User: How can a binder cover an exposed patch of greasy side chains while also satisfying the charges and backbone groups around it? That is the problem at this site on a bacterial methylated-DNA-[protein]-cysteine S-methyltransferase DNA binding domain-containing protein.

The target sequence: MFNLSGQVFKVVRKIPRGGFLTYKEVARLANRPRAWRAVGNILNKNPDFKTIPCHRVIRSDGEIGGYRYGAKRKIALLKKEGIIINSNGKITFRPPK

The starting minibinder, 83 residues long: QDEYDIDVTELDSPDPGKKMFFAIVQRKSKPDDPVFANITYDKKTDEVLIRLLAAEGIDLSARERRRIKRAVERAVRAELRSQ

Folding the sequences together gives this model.
């Protein structure tokens, strides 16, 4: 009935600005916890980048991962949302003062 | 009874005096509407600061926000002890 792509996009739509998920967490929340490689392929084929924030999905090791429009574009989108990319290329958020 | 499934992930901290975490909170009553948390732990003060994030349209009462924050703090402190 439901396919993995639909479940993945449903999960990703729920990631708020300033938040993120790993590919494994997306797979788990889509009720397919072992399908995390397929999640990456699905997000690369995202049909609606304005409403489905695939840039908010990162690797489990904290690195940004791939993005259909390149890592530079992904980093720029994340920075606008208050997410910091350190000198080692890993994701964090700006600590409150 | 009111149960949360909480996954905590440590992040690199740009401030060496702090540890940073990210958490995903699933409420059993609304499993399709996860709540997210950005967490900062201050090593000097032993304080945990939690900012809850949720997608537009997810409504959380003040009481539920307090319950989620307490659950997240317990999970983060358990993670800190395991290190």
């Amino acid at each position: 009935m439901f396919n993995l792509s639909g479940q993945v996009f449903k999960v990703v739509r729920k990631i708020p600005r300033g938040g993120f998920l790993t590919y494994k967490e997306v797979a788990r929340l889509a009720n397919r916890p072992r399908a995390w490689r397929a999640v990456g392929n699905i997000l690369n084929k995202n049909p609606d980048f304005k409403t489905i924030p695939c840039h908010r999905v990162i690797r489990s090791d904290g690195e940004i991962g791939g993005y259909r429009y390149g890592a530079k574009r992904k980093i720029a989108l994340l920075k606008k949302e208050g997410i910091i990319i350190n000198s080692n290329g890993k994701i964090t958020f700006r600590p409150p003062k | 009874q009111d149960e949360y499934d909480i996954d905590v992930t440590e992040l690199d901290s740009p401030d060496p005096g702090k540890k940073m975490f990210f958490a995903i909170v699933q409420r059993k009553s609304k499993p399709d509407d996860p709540v997210f948390a950005n967490i900062t732990y201050d090593k000097k003060t032993d304080e945990v600061l939690i900012r809850l994030l949720a997608a537009e349209g997810i409504d959380l009462s003040a009481r539920e926000r307090r319950r989620i924050k307490r659950a997240v703090e317990r999970a983060v402190r358990a993670e800190l002890r395991s290190q």

Model: The binder lays its strands across target F20, L21, P16 and F93, while its acidic residues meet target K10, K14 and R28. All structures and outcomes here come from computation, not from experiment.

User: Binder D7 forms a salt bridge with target R28. After D to Q at position 7, does the binder attach better?

Model: No, it is predicted to attach about as before. Q7 only grazes target E25 and R28, and the pose shifts. Binder D12 loses hydrogen bonds, but binder E10 pairs with target R94, which may compensate.

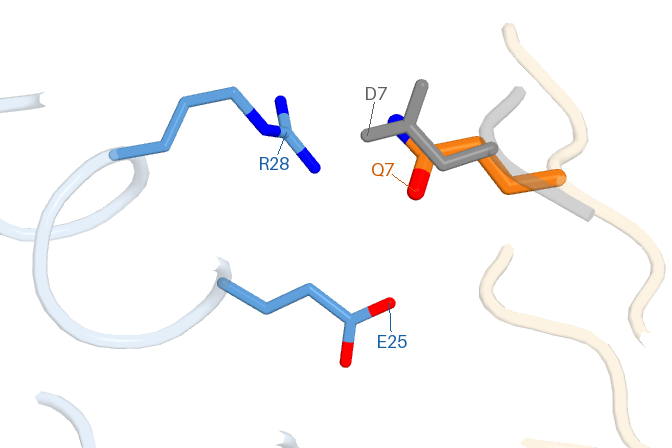
D to Q at position 7 near target E25 and R28, with the old side chain gray, the new one orange and target residues blue. The close-ups each come from a single predicted structure, whose polar contacts are dashed; a bond that most other predictions lack is treated as absent in the text.

User: Binder P34 brushes target K14. Does P to Q at position 34 improve or worsen binding?

Model: It greatly worsens predicted binding, leaving no reliable pose. Proline's rigidity may shape this loop.

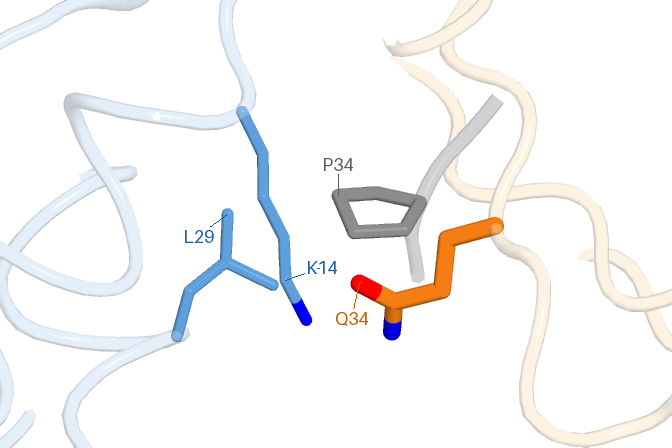
P to Q at position 34, with target K14 and L29.

User: Binder D5 has no lasting target contact. Would D to Y at position 5 be worth keeping?

Model: No, predicted binding declines, and the binder's placement becomes uncertain. The contacts do not explain why.

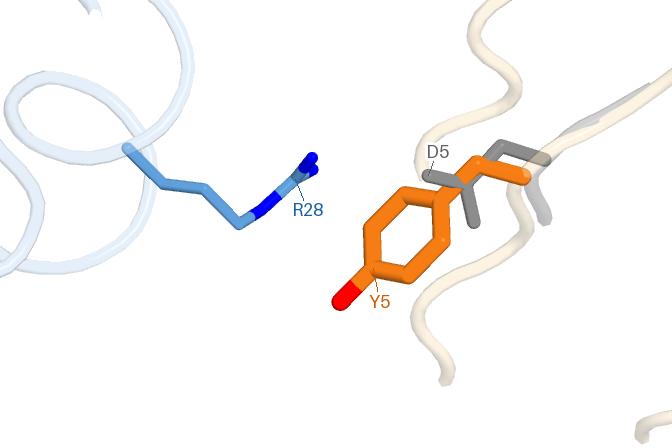
D to Y at position 5, with target R28.

User: Binder I39 lightly touches target F93. Does I to K at position 39 help the binder attach?

Model: No, it is predicted to attach far less well, with no settled pose. This strand may need a hydrophobic side chain here to support the binder's fold.

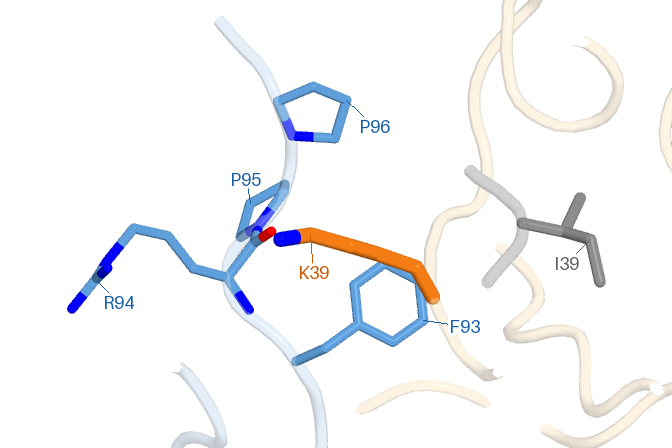
I to K at position 39, with target F93, R94, P95 and P96.

User: Binder M20 rests against target F93 and P95. Does M to N at position 20 improve or worsen binding?

Model: It improves predicted binding, making this the best design so far. N20 still lies against target F93 and adds hydrogen bonds to that residue's backbone and to target T92, while binder T40 now meets target P95. The short amide probably satisfies polar groups that methionine could not.

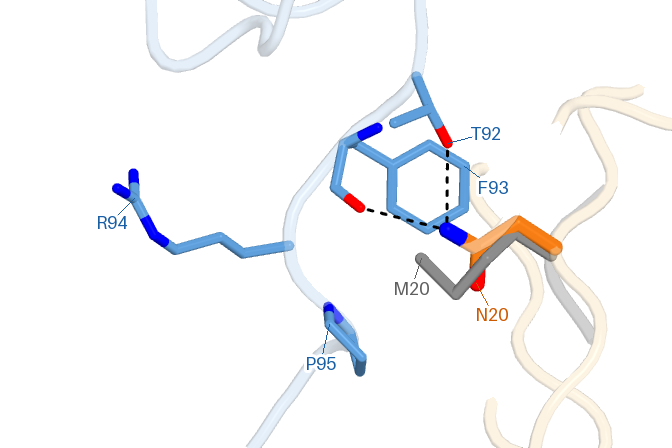
M to N at position 20, with target T92, F93, R94 and P95.

User: With binder N20 carried forward, would I to S at position 39, which still just brushes target F93, be worth keeping?

Model: No, predicted binding falls sharply, and no dependable pose emerges. Both lysine and serine fare badly, suggesting a structural need for isoleucine's nonpolar bulk.

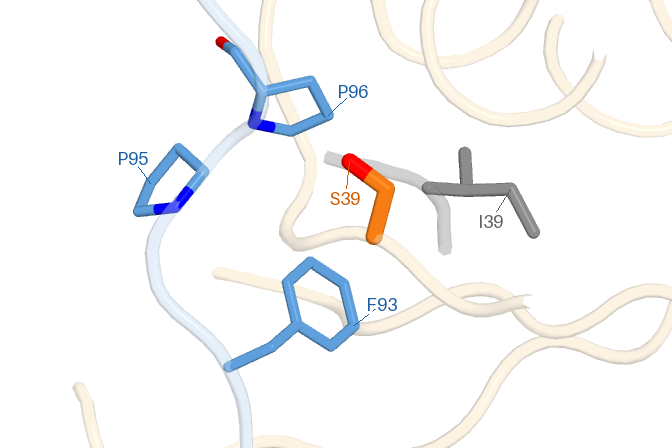
I to S at position 39, with target F93, P95 and P96.

User: Binder F36 nestles against target I15, P16 and L21. After F to N at position 36, does the binder attach better?

Model: No, modelled attachment is much weaker, and the pose is unresolved. A small amide probably cannot replace a ring covering this hydrophobic patch.

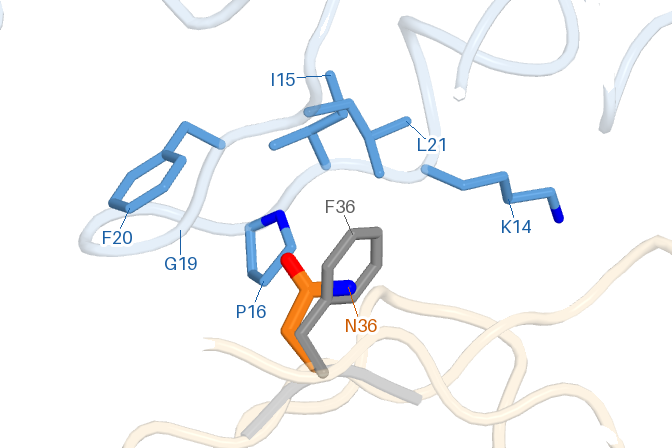
F to N at position 36, with target I15, P16 and L21.

User: Binder T40 leans on target P95. Does T to N at position 40 help or hurt?

Model: It hurts predicted binding badly, with no clear placement. Threonine's branched shape may suit both its own strand and the target's proline ring.

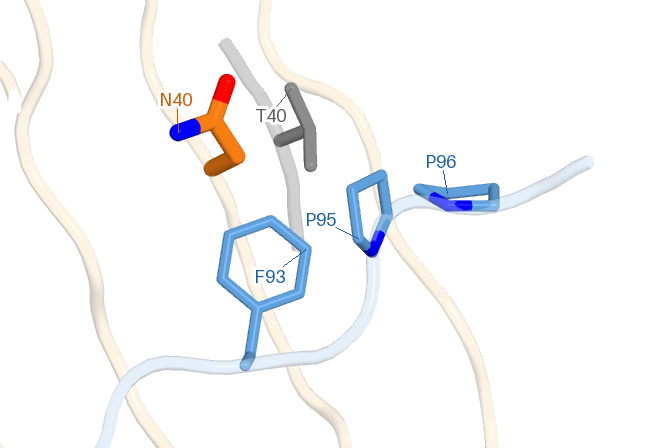
T to N at position 40, with target F93, P95 and P96.

User: Binder A55 sits in a loop against target K14. Is A to L at position 55 worth adopting?

Model: No, expected binding drops steeply, and the pose is uncertain. There may be too little room for leucine.

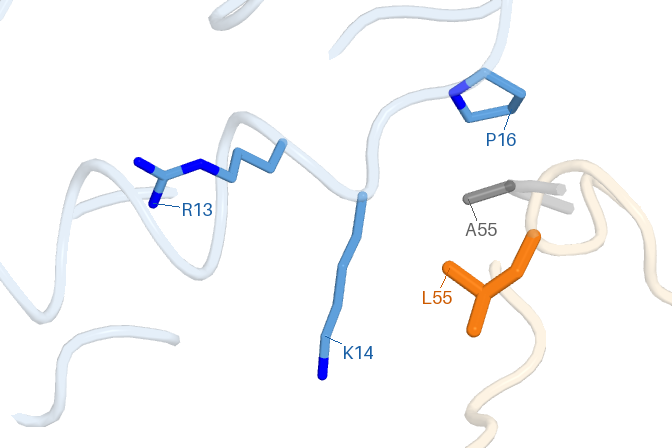
A to L at position 55, with target R13, K14 and P16.

User: Binder F22 presses against target F20. Does the binder attach better after F to G at position 22?

Model: No, it is predicted to attach far less well and has no trustworthy pose. Glycine leaves no side chain to cover target F20 and may also loosen the strand.

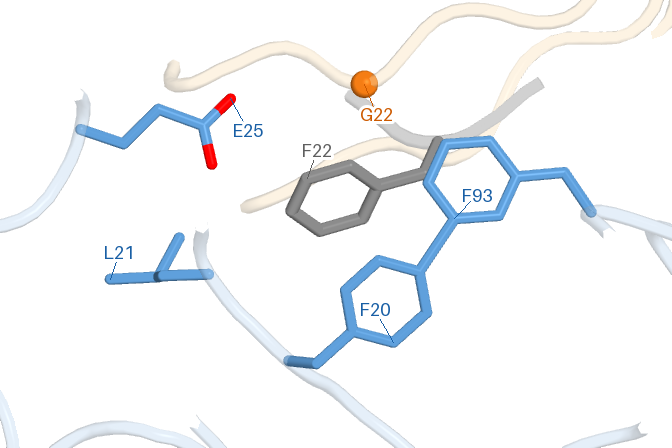
F to G at position 22, with target F20, L21, E25 and F93.

User: Binder S13 makes no consistent target contact. Does S to G at position 13 improve or worsen binding?

Model: It worsens computed binding greatly, leaving the placement in doubt. Direct contacts offer no explanation, though glycine might make this loop too flexible.

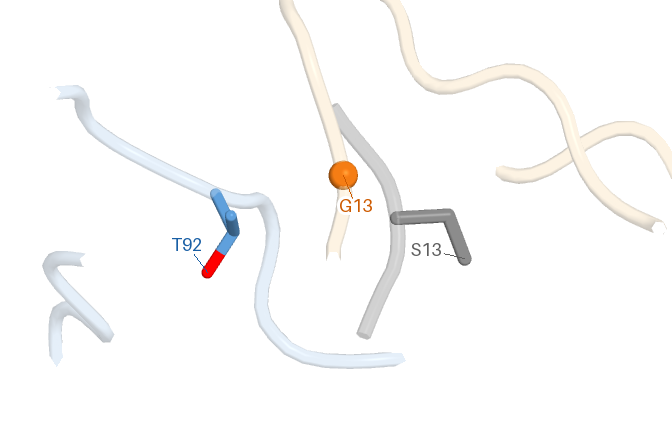
S to G at position 13, with target T92.

User: Binder G17, another loop residue, also lacks a steady partner. Would G to D at position 17 be worth keeping?

Model: Yes, predicted binding improves, and this variant becomes the best design so far. D17 finds no steady partner either, but binder N38 gains a hydrogen bond to the backbone of target G18, and binder L49 meets target P96. The benefit seems indirect, perhaps through the loop's shape.

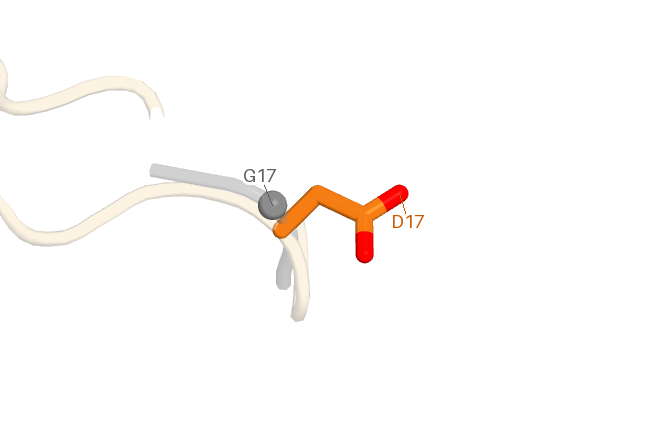
G to D at position 17, with no target residue close enough to draw.

User: The binder now carries N20 and D17. Its helix residue A62 has no regular target contact. Does A to E at position 62 make it attach better?

Model: No, predicted attachment is about as before. E62 likewise makes no steady contact, probably because it lies away from the interface.

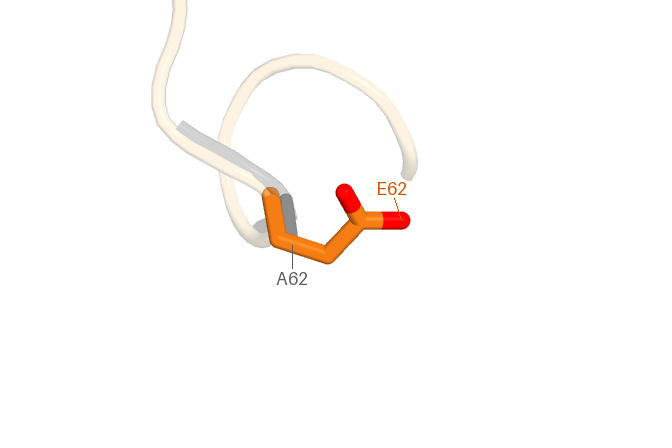
A to E at position 62, with no target residue close enough to draw.

User: Does A to S at position 55, where alanine lies against target K14, improve or worsen binding?

Model: Neither; it looks neutral in the prediction, so alanine stays. S55 only skims target K14 and P16, and binder D33 loses its salt bridge to target K14. Given the leucine result, small size seems to matter most here.

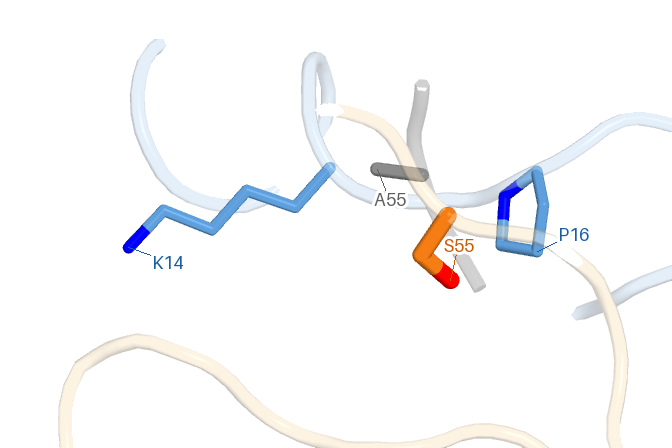
A to S at position 55, with target K14 and P16.

User: Binder L11 reaches from a loop to target T92 and F93. Would L to W at position 11 be worth keeping?

Model: No, predicted binding declines. W11 lies against target F20, T22 and I58 instead, while binder D12 loses its contacts with target N88 and K90. The bulky ring probably displaces the loop.

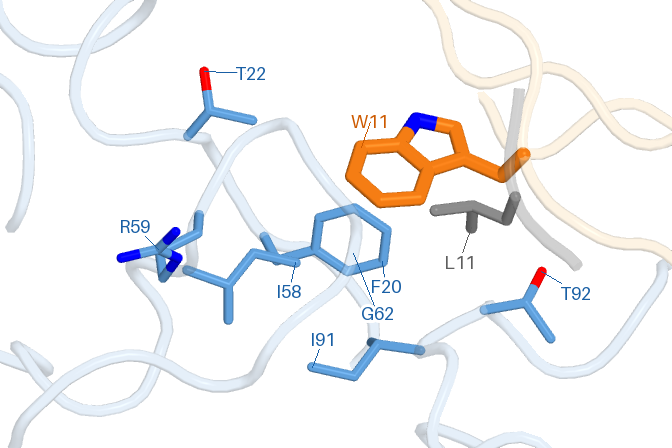
L to W at position 11, with target F20, T22, I58 and T92.

User: Binder Q26 hydrogen-bonds to target R28 and rests on target L29. After Q to T at position 26, does the binder attach better?

Model: No, it is expected to attach less well. T26 holds no steady contact, and binder N38 loses its bond to target G18. Threonine is probably too short to reach from this strand.

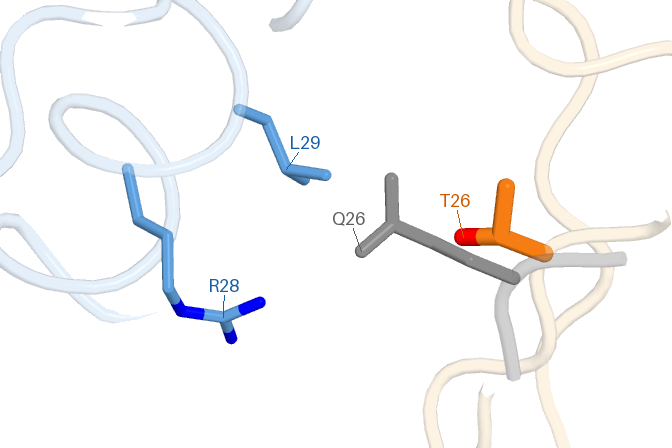
Q to T at position 26, with target R28 and L29.

User: Binder F22 now contacts target F20 and I58. Does F to K at position 22 improve or worsen binding?

Model: It greatly improves predicted binding, giving the best design so far. K22 still lies against target F20, hydrogen-bonds to its backbone and forms a salt bridge with target E25. Unlike glycine, lysine has a carbon chain to preserve packing, and its charged tip adds polar partners. That apparently outweighs losses elsewhere, including the hydrogen bond from binder Q26 to target R28.

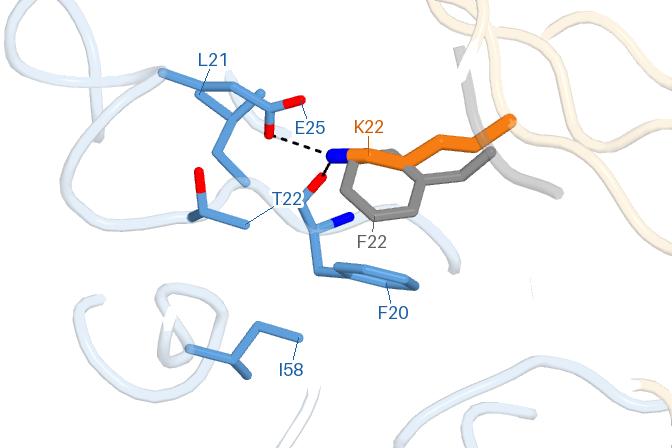
F to K at position 22, with target F20, E25 and I58.

User: With binder K22 in place, its neighbour F21 only grazes target F93. Is F to W at position 21 worth adopting?

Model: Not especially; predicted binding barely changes, so phenylalanine stays. W21 also hardly reaches target F93. Binder K18 and T40 gain contacts with target P95 and P96, respectively, apparently to little effect.

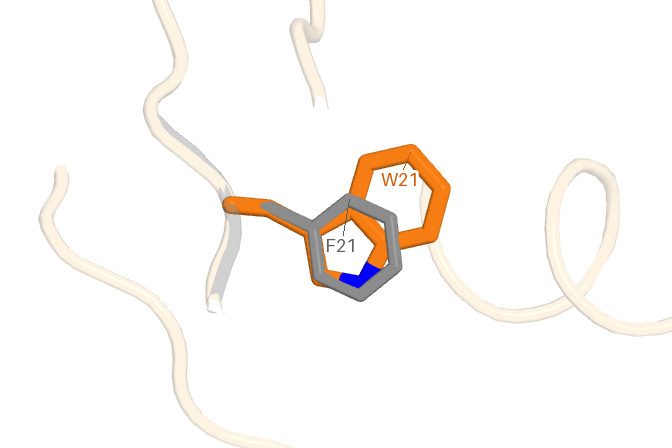
F to W at position 21, with no target residue close enough to draw.

User: Which design is best overall?

Model: The one combining M to N at position 20, G to D at position 17 and F to K at position 22. It is predicted to bind far better than the start, with a confidently modelled interface.

Its sequence: QDEYDIDVTELDSPDPDKKNFKAIVQRKSKPDDPVFANITYDKKTDEVLIRLLAAEGIDLSARERRRIKRAVERAVRAELRSQ

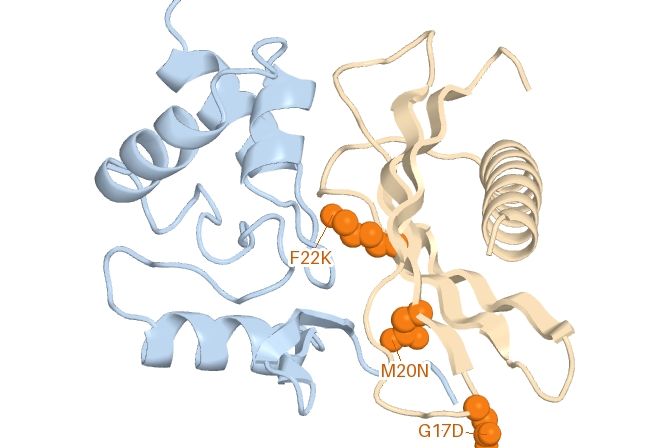
The whole final complex, with the target pale blue, the binder pale orange and side chains that differ from the start as orange spheres.

User: What does this target want from a binder?

Model: The predictions favor strand side chains that pack and make polar bonds at once: lysine at binder position 22 for target F20 and E25, and asparagine at 20 for target T92 and F93. They also favor keeping binder F36 over target I15, P16 and L21, a medium-sized leucine at 11, threonine at 40 against target P95, and glutamine's reach at 26. Acidic binder residues at 7, 32 and 33 pair with target R28, K10 and K14, although the charge at 7 appears dispensable.

Supporting these contacts, the predictions prefer aspartate to glycine at binder position 17, a small residue at 55, and retaining binder D5, S13, P34 and I39 even though their side chains hardly engage or only lightly pack against the target. They disfavor extra bulk at binder positions 11 and 55, glycine at 13 and 22, and polar replacements at 36 and 39.